# Nanobody substitutions against a polymerase beta nucleotidyltransferase domain

The target is a polymerase beta nucleotidyltransferase domain-containing protein from Candidatus Uhrbacteria.

Target sequence: MIQQQYCEQIQDYVRRRFSLKETKAFVYGSSLRKDRFYDIDIGLTGAVNPTALARLREDFEEGNFPYKVDVVDFTSVDPTFKERIMSDAVLWLE

Starting nanobody, numbered sequentially along the chain: QVQLVESGGGLVQAGGSLRLSCAASGSNLRFIIAGWYRQAPGKQRELVAAILRHGPADYADSVKGRFTLSRDNAKNTVYLQMNSLKPEDTAVYYCNVNANAVYWGQGTQVTVSS

Modelled complex:
């Protein structure tokens, strides 16, 4: 299960590229269910600018963060599948 | 330019099985979310099954227990094993992938005869 210090670091990455007033981030997927994981899945909602998203992905690839982070724009995910993911176990970042 | 290529559709009798596959052409694309949608004539496109990179798969209620979604990340390929097919499963099946962008396949026809 992902530890709070990594959640805080991820939110720092997100705020460098997005206004947290307009964009919300959440953790989903296996990092919420497994003790051992190598990948963290992050969903973004709200205002998701494609250039800012590309920059955020580059920041995770080039930074010192210890996990592979996959960032998905949930405004472009099918609404039915989005609803199923978000009604299950997700962790909203503050 | 990336294209998703679907295969495995066709005509099958009720109770039969088909295996659909979907692969990205010309690119080593990282599939984050992958799945299948279907659209029958006169109906809206509906989610059939979707899978996160490390599972589990999620299924529409109408196909649970009959369909199995799997992925081969090394081949950038997603599979839908469809067992115990019913005439109600007749539709065009579309692959959908979330990666660096959202991609859709052109669709493959599945026809289940009674």
């Amino acid at each position: 299960m992902i530890q709070q210090q990594y959640c805080e670091q991820i939110q720092d990455y997100v705020r460098r590229r997005f206004s947290l007033k307009e964009t919300k981030a959440f953790v989903y997927g296996s990092s919420l269910r497994k003790d051992r994981f190598y990948d963290i899945d992050i969903g973004l909602t709200g205002a998701v600018n494609p250039t800012a998203l590309a920059r955020l992905r580059e920041d995770f690839e080039e930074g010192n963060f210890p996990y592979k982070v996959d960032v998905v724009d949930f405004t472009s995910v099918d609404p039915t599948f989005k609803e199923r993911i978000m009604s299950d176990a997700v962790l909203w970042l503050e | 330019q990336v294209q998703l290529v679907e295969s495995g559709g066709g005509l099958v009798q009720a109770g039969g099985s088909l295996r659909l596959s979907c692969a990205a052409s010309g690119s080593n694309l990282r599939f984050i979310i992958a799945g299948w949608y279907r659209q029958a004539p006169g109906k809206q496109r509906e989610l059939v099954a979707a899978i996160l990179r490390h599972g589990p798969a999620d299924y529409a209620d109408s196909v649970k227990g009959r369909f199995t979604l799997s992925r081969d990340n090394a081949k950038n390929t997603v599979y839908l094993q469809m067992n115990s097919l019913k005439p109600e499963d007749t539709a065009v099946y579309y692959c959908n992938v979330n990666a660096n962008a959202v991609y859709w396949g052109q669709g493959t026809q599945v026809t289940v005869s009674s």

The structures and changes in binding described here are all predictions, not measurements.

## Arg30 to Tyr

Q: The binder's Arg30, in CDR1, forms salt bridges with target Asp39 and Asp70 and lies against the like-charged Lys68. What does tyrosine do here?

A: It is predicted to impair binding severely, and the starting design remains the current lead. No reliable pose emerges, so the cause is uncertain, though the bulky ring may fit poorly.

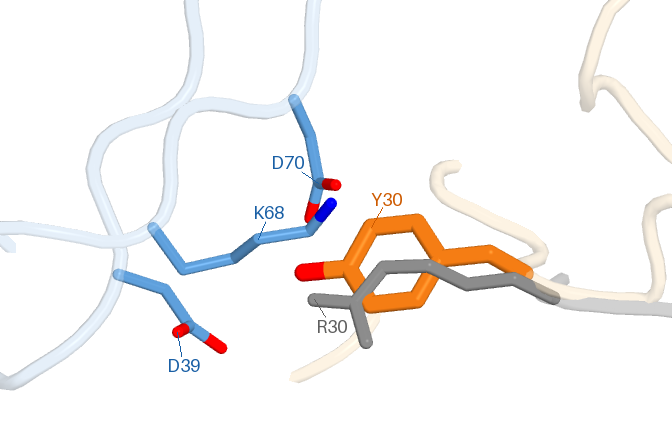
Arg30 to Tyr, overlaid on the earlier pose, with the old side chain gray, the new one orange and target Asp39, Lys68 and Asp70 blue. The close-ups each come from a single predicted structure, whose polar contacts are dashed; some don't hold up in repeat predictions, and the text doesn't count them.

## Ile32 to Tyr and Gly55 to Val

Q: Binder Ile32, in CDR1, rests against target Asp70 and Val72, while Gly55, in CDR2, grazes target Arg33. What if they become tyrosine and valine?

A: The pair scores far below the current lead and is dropped. The binder cannot be placed with confidence, and either substitution could be responsible.

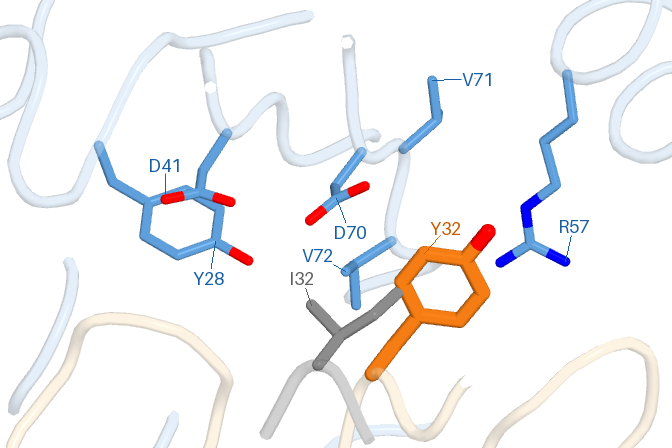
Ile32 to Tyr, near target Arg57, Asp70 and Val72.

## Asp58 to Tyr and Asn100 to Ser

Q: In CDR2, Asp58 makes a salt bridge with target Arg84. In CDR3, the backbone of Asn100 hydrogen-bonds to target Arg57. How do tyrosine and serine compare?

A: Together they are predicted to improve binding, and both enter the current lead. Tyr58 lies against target Phe81 and Ile85, Ser100 keeps the backbone bond, and binder Arg45 gains a salt bridge with target Asp78. Covering hydrophobic surface may outweigh the lost charge pair, but neither substitution is tested alone.

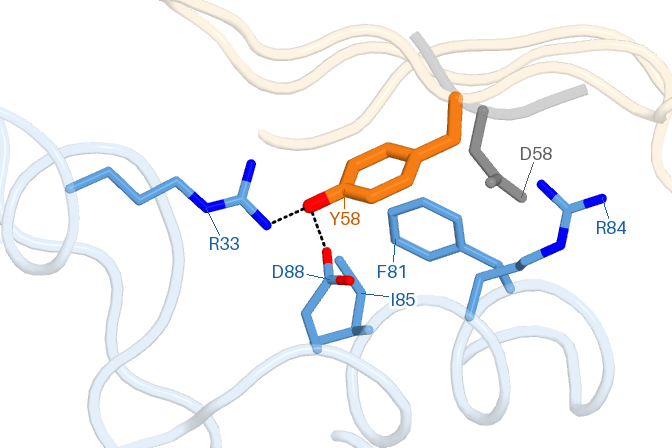
Asp58 to Tyr, with target Phe81, Arg84 and Ile85.

## Tyr58 to Trp

Q: With binder Tyr58 touching target Phe81 and Ile85, what comes of tryptophan's larger ring system?

A: The substitution is predicted to be harmless but no real gain, so tyrosine stays. Trp58 contacts target Thr80 and Arg84 instead, and target Asp78 trades its salt bridge with binder Arg45 for a hydrogen bond with binder Tyr37. These exchanges may roughly cancel.

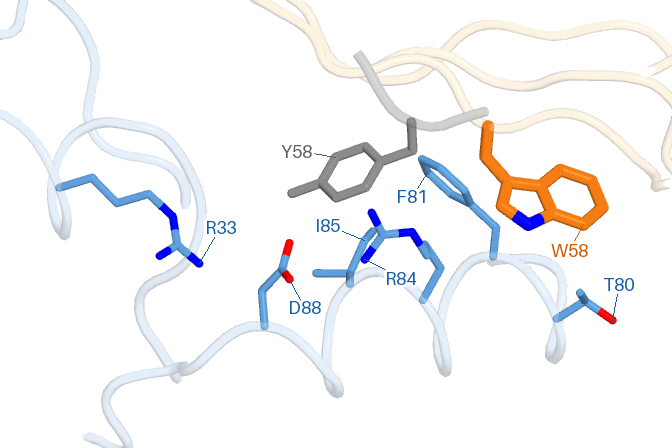
Tyr58 to Trp, beside target Thr80, Phe81, Arg84 and Ile85.

## Leu52 to Asn and Arg53 to Lys

Q: In CDR2, Leu52 sits against target Tyr28, and Arg53 only brushes target Asp39 and Asp70. What happens with asparagine and lysine?

A: This variant scores below the current lead and is set aside. Asn52 hydrogen-bonds to target Tyr28 and Asp41, and Lys53 forms salt bridges with target Asp39, Asp41 and Asp70. However, binder Arg45 loses target Asp78, and binder Tyr58 loses target Ile85. The new bonds may not repay those losses and the cost of stripping water from polar groups.

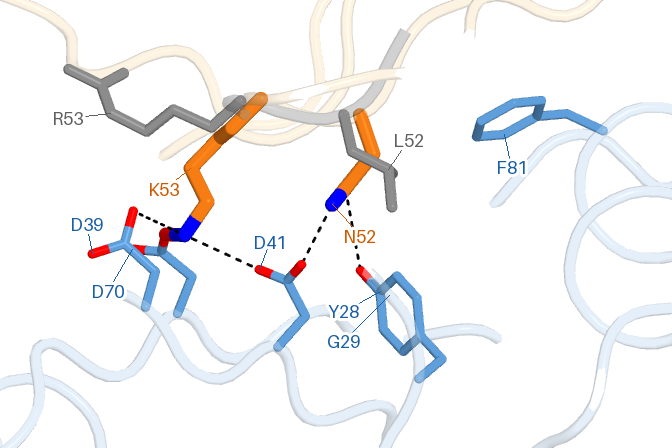
Leu52 to Asn and Arg53 to Lys, with target Tyr28, Asp39, Asp41 and Asp70.

## Ile32 to Tyr

Q: Binder Ile32 still contacts target Asp70 and Val72. What does tyrosine do on its own?

A: It is predicted to be helpful and joins the current lead. Tyr32 keeps both contacts and reaches target Arg57, plausibly because its ring offers a broader surface. Binder Arg53 now pairs with target Asp70, while binder Arg30 gives up its aspartate partners. The result casts suspicion on Val55 in the earlier pair, although the background differs.

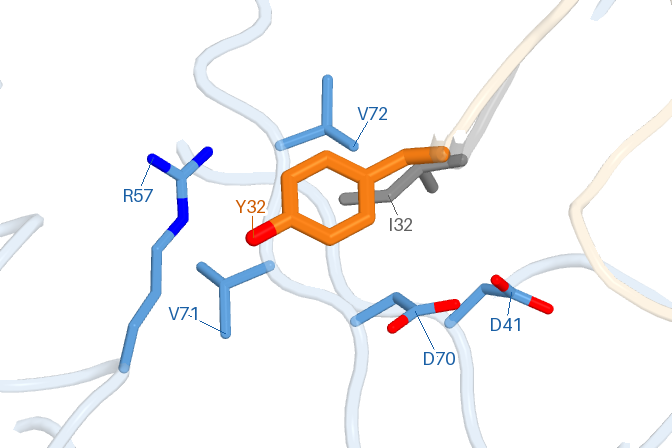
Ile32 to Tyr, among target Arg57, Asp70 and Val72.

## Arg30 to Val and Ile33 to Val

Q: Binder Arg30 now pairs with target Glu61 but presses against the target's positive Arg57. Ile33, also in CDR1, touches target Val72 and Phe81. What if both become valine?

A: The variant scores above the current lead and replaces it. Val30 has no lasting target contact, and Val33 keeps target Val72. In the framework, Tyr37 gains contact with target Phe81, and Arg45 pairs with target Asp78. Relief of charge repulsion may contribute, but the two effects cannot be separated.

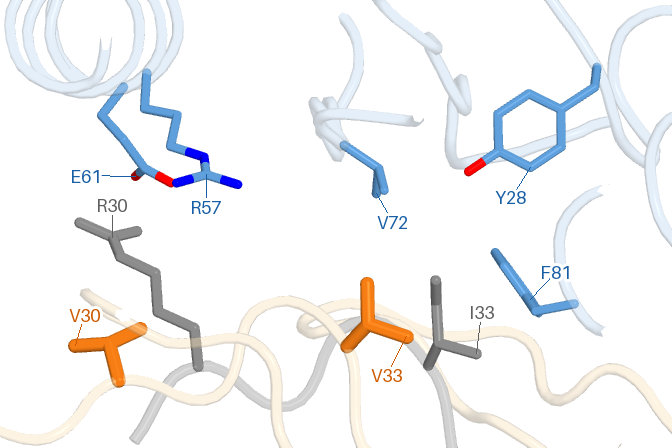
Arg30 to Val and Ile33 to Val, with target Arg57, Glu61, Val72 and Phe81.

## Asn98 to Gln

Q: Asn98, in CDR3, hydrogen-bonds to target Ser76. How does glutamine, one carbon longer, fare?

A: It is predicted to be very harmful, so asparagine stays. Gln98 bonds instead to target Arg57 and the backbone of Asp73, while binder Tyr37 and Leu47 lose contact with target Phe81 and Arg84, respectively. The extra length may nudge the framework away from that target helix.

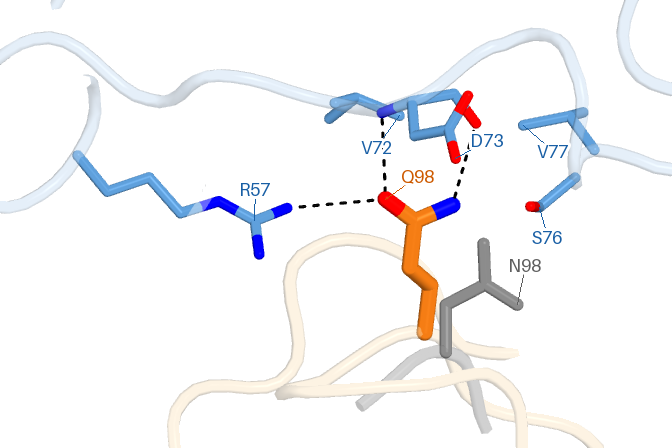
Asn98 to Gln, near target Arg57, Asp73 and Ser76.

## Val30 to Lys

Q: Binder Val30 has no persistent partner on the target. What follows from placing lysine there?

A: The design scores far below the current lead, which keeps valine. Lys30 forms a salt bridge with target Glu61, but binder Tyr37 leaves target Phe81, and binder Leu47 loses its backbone hydrogen bond to target Thr80. A long, charged side chain here may shift the binder at the framework's expense.

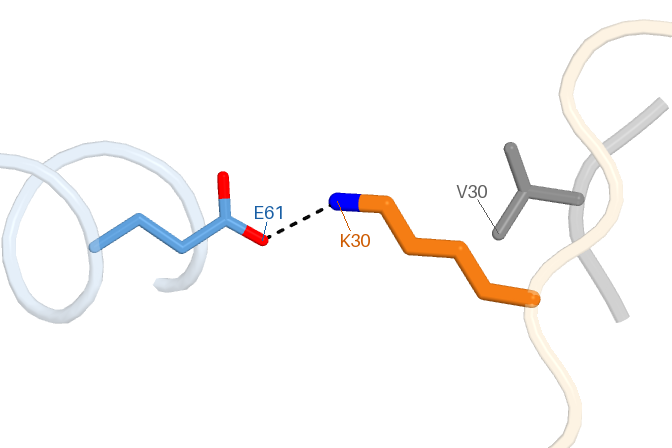
Val30 to Lys, with target Glu61.

## Leu52 to Thr

Q: Binder Leu52 now nestles against target Tyr28, Asp41 and Asp70. What is the effect of threonine?

A: It is predicted to impair binding greatly and is discarded. Thr52 retains only target Tyr28, and the same framework contacts with target Thr80 and Phe81 disappear. The shorter, more polar side chain probably fills this space less well.

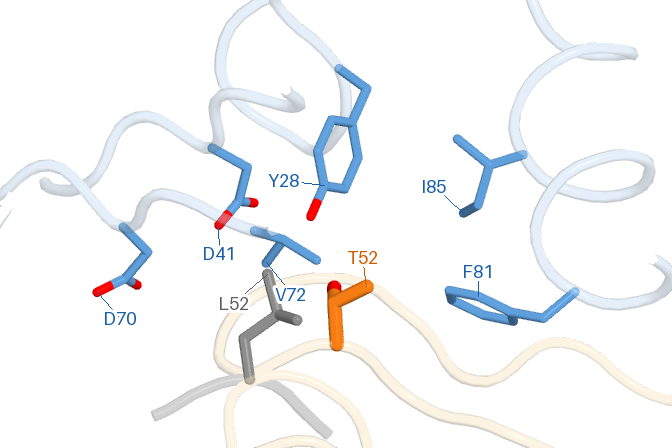
Leu52 to Thr, beside target Tyr28, Asp41 and Asp70.

## Tyr32 to Gln

Q: In the current lead, Tyr32 leans on target Arg57. What if glutamine takes its place?

A: The result scores far below the current lead, and tyrosine is retained. Gln32 still touches target Arg57 and adds a hydrogen bond to it, yet binder Tyr37 loses target Phe81. A rigid ring may seat the binder better than a flexible amide does.

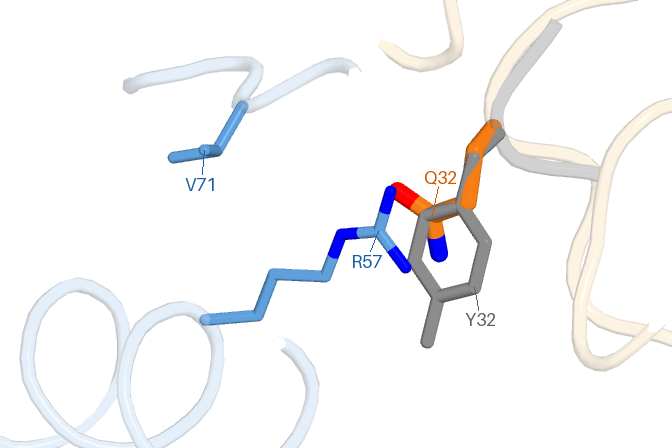
Tyr32 to Gln, with target Arg57 and Val71.

## Arg53 to Leu

Q: At this stage, binder Arg53 forms a salt bridge with target Glu61. How does uncharged leucine compare?

A: It scores about level with the current lead, so arginine remains. Leu53 only skims target Asp70, and binder Asn98 gains a hydrogen bond to the backbone of target Ser76. The salt bridge seems to add little overall, as is common for charge pairs exposed to water.

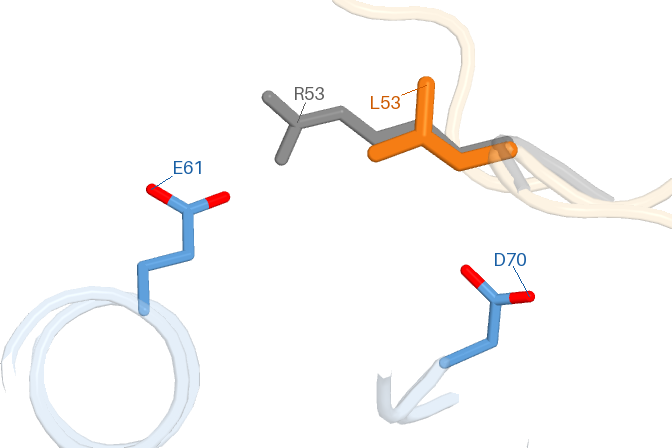
Arg53 to Leu, near target Glu61 and Asp70.

## Ala50 to Ile

Q: Ala50, in CDR2, touches target Phe81. What does the larger isoleucine do against that ring?

A: It is predicted to be strongly harmful and is not kept. Ile50 still meets target Phe81, but binder Tyr37 no longer does, and binder Leu47 loses its backbone bond to target Thr80. The added bulk probably holds the target helix away from the framework.

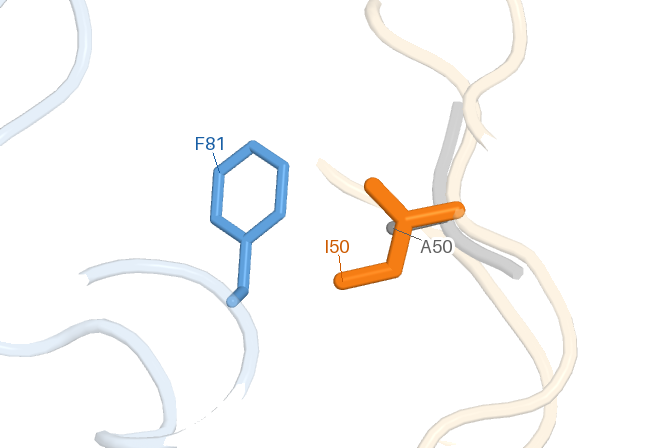
Ala50 to Ile, with target Phe81.

## Tyr32 to Phe and Leu52 to Tyr

Q: Binder Tyr32 contacts target Arg57, and binder Leu52 contacts target Tyr28, Asp41 and Asp70. What if the first becomes phenylalanine and the second tyrosine?

A: Binding is predicted to be much impaired, leaving the current lead unchanged. There is no trustworthy pose to inspect. Crowding at position 52 is plausible, but the missing hydroxyl at position 32 could also matter.

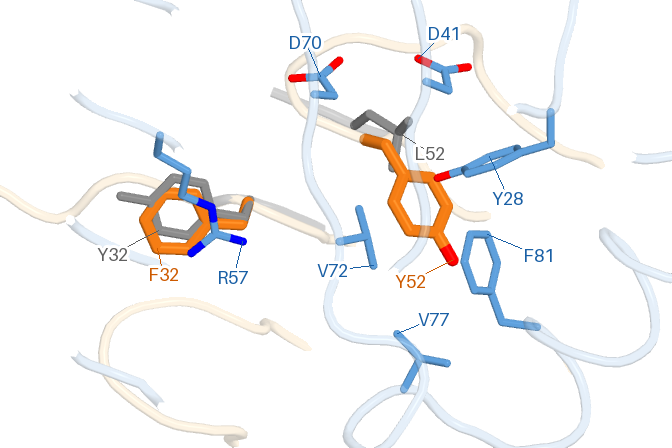
Tyr32 to Phe and Leu52 to Tyr, overlaid on the earlier pose, with target Tyr28, Asp41, Arg57 and Asp70.

## Phe31 to Ile

Q: Phe31, in CDR1, makes no consistent contact with the target. What happens when it becomes isoleucine?

A: The substitution is predicted to improve binding and enters the current lead. Ile31 also lacks a steady partner, though binder Tyr58 gains a hydrogen bond to the backbone of target Gly29. Direct contacts do not explain the gain, which may come from a change in loop shape.

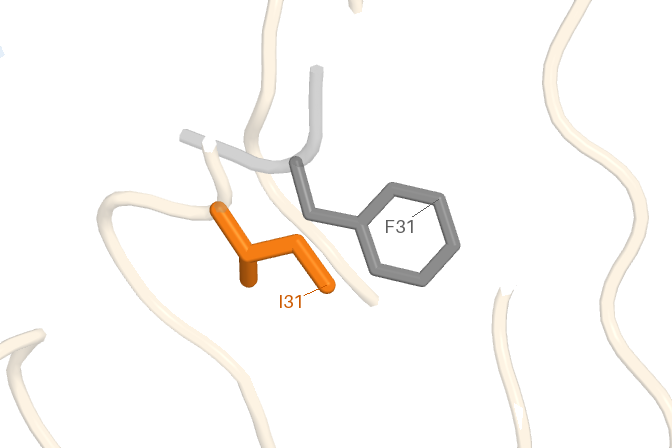
Phe31 to Ile, with no target residue near enough to draw.

## Leu52 to Phe and Gly55 to Phe

Q: Binder Leu52 rests on target Tyr28 and Asp41, and binder Gly55 lightly brushes target Ser30 and Asp41. How does phenylalanine fare at both positions?

A: The pair scores far below the current lead and is dropped. No dependable pose is found. Either ring might crowd CDR2, or the loop may need glycine's backbone freedom.

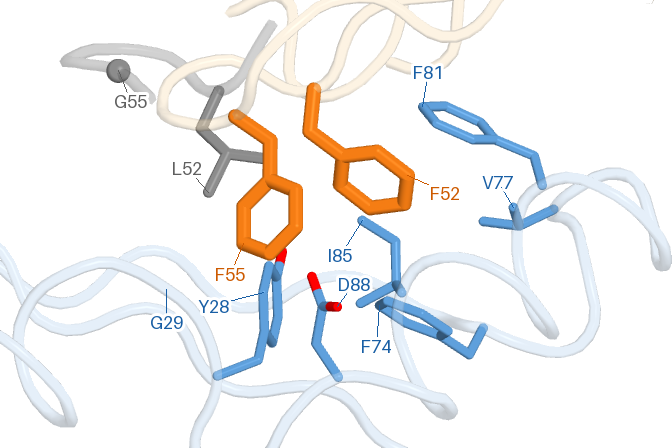
Leu52 to Phe and Gly55 to Phe, with target Tyr28, Gly29 and Phe81.

## What this target wants from a binder

The best design scores far above the start and has a confidently predicted interface. It carries Arg30 to Val, Phe31 to Ile, Ile32 to Tyr, Ile33 to Val, Asp58 to Tyr and Asn100 to Ser.

Final sequence: QVQLVESGGGLVQAGGSLRLSCAASGSNLVIYVAGWYRQAPGKQRELVAAILRHGPAYYADSVKGRFTLSRDNAKNTVYLQMNSLKPEDTAVYYCNVNASAVYWGQGTQVTVSS

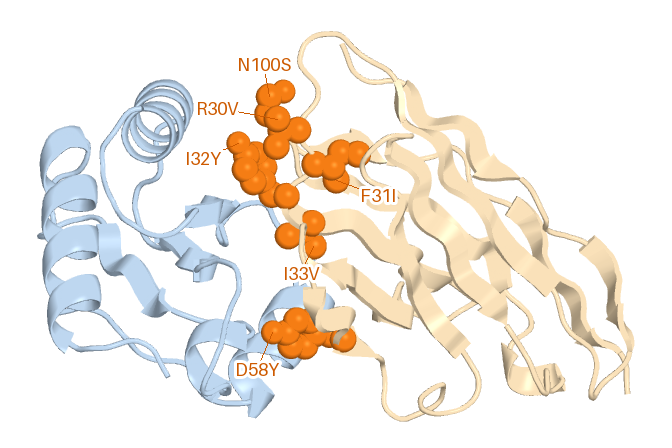
The final complex, with the target pale blue, the binder pale orange and the substituted side chains as orange spheres.

The predictions favor close, largely hydrophobic packing on the target helix around Phe81. Binder Val33, Tyr37 and a small Ala50 meet that ring, Leu47 holds target Thr80, and an aromatic residue at position 58 lies against target Arg84. Elsewhere on the binder, they favor tyrosine at 32 against target Arg57, leucine at 52 against target Tyr28, valine at 30, isoleucine at 31 and asparagine at 98. Position 53 accepts arginine or leucine.

They disfavor tyrosine or lysine at binder position 30, extra bulk at 50 and threonine at 52. Rings at 52 and replacements for Gly55 also look risky, though these appear only in paired substitutions. Several variants gain a hydrogen bond or salt bridge yet score lower while losing contact with the target helix, so the predictions favor preserving that packing over adding polar bonds.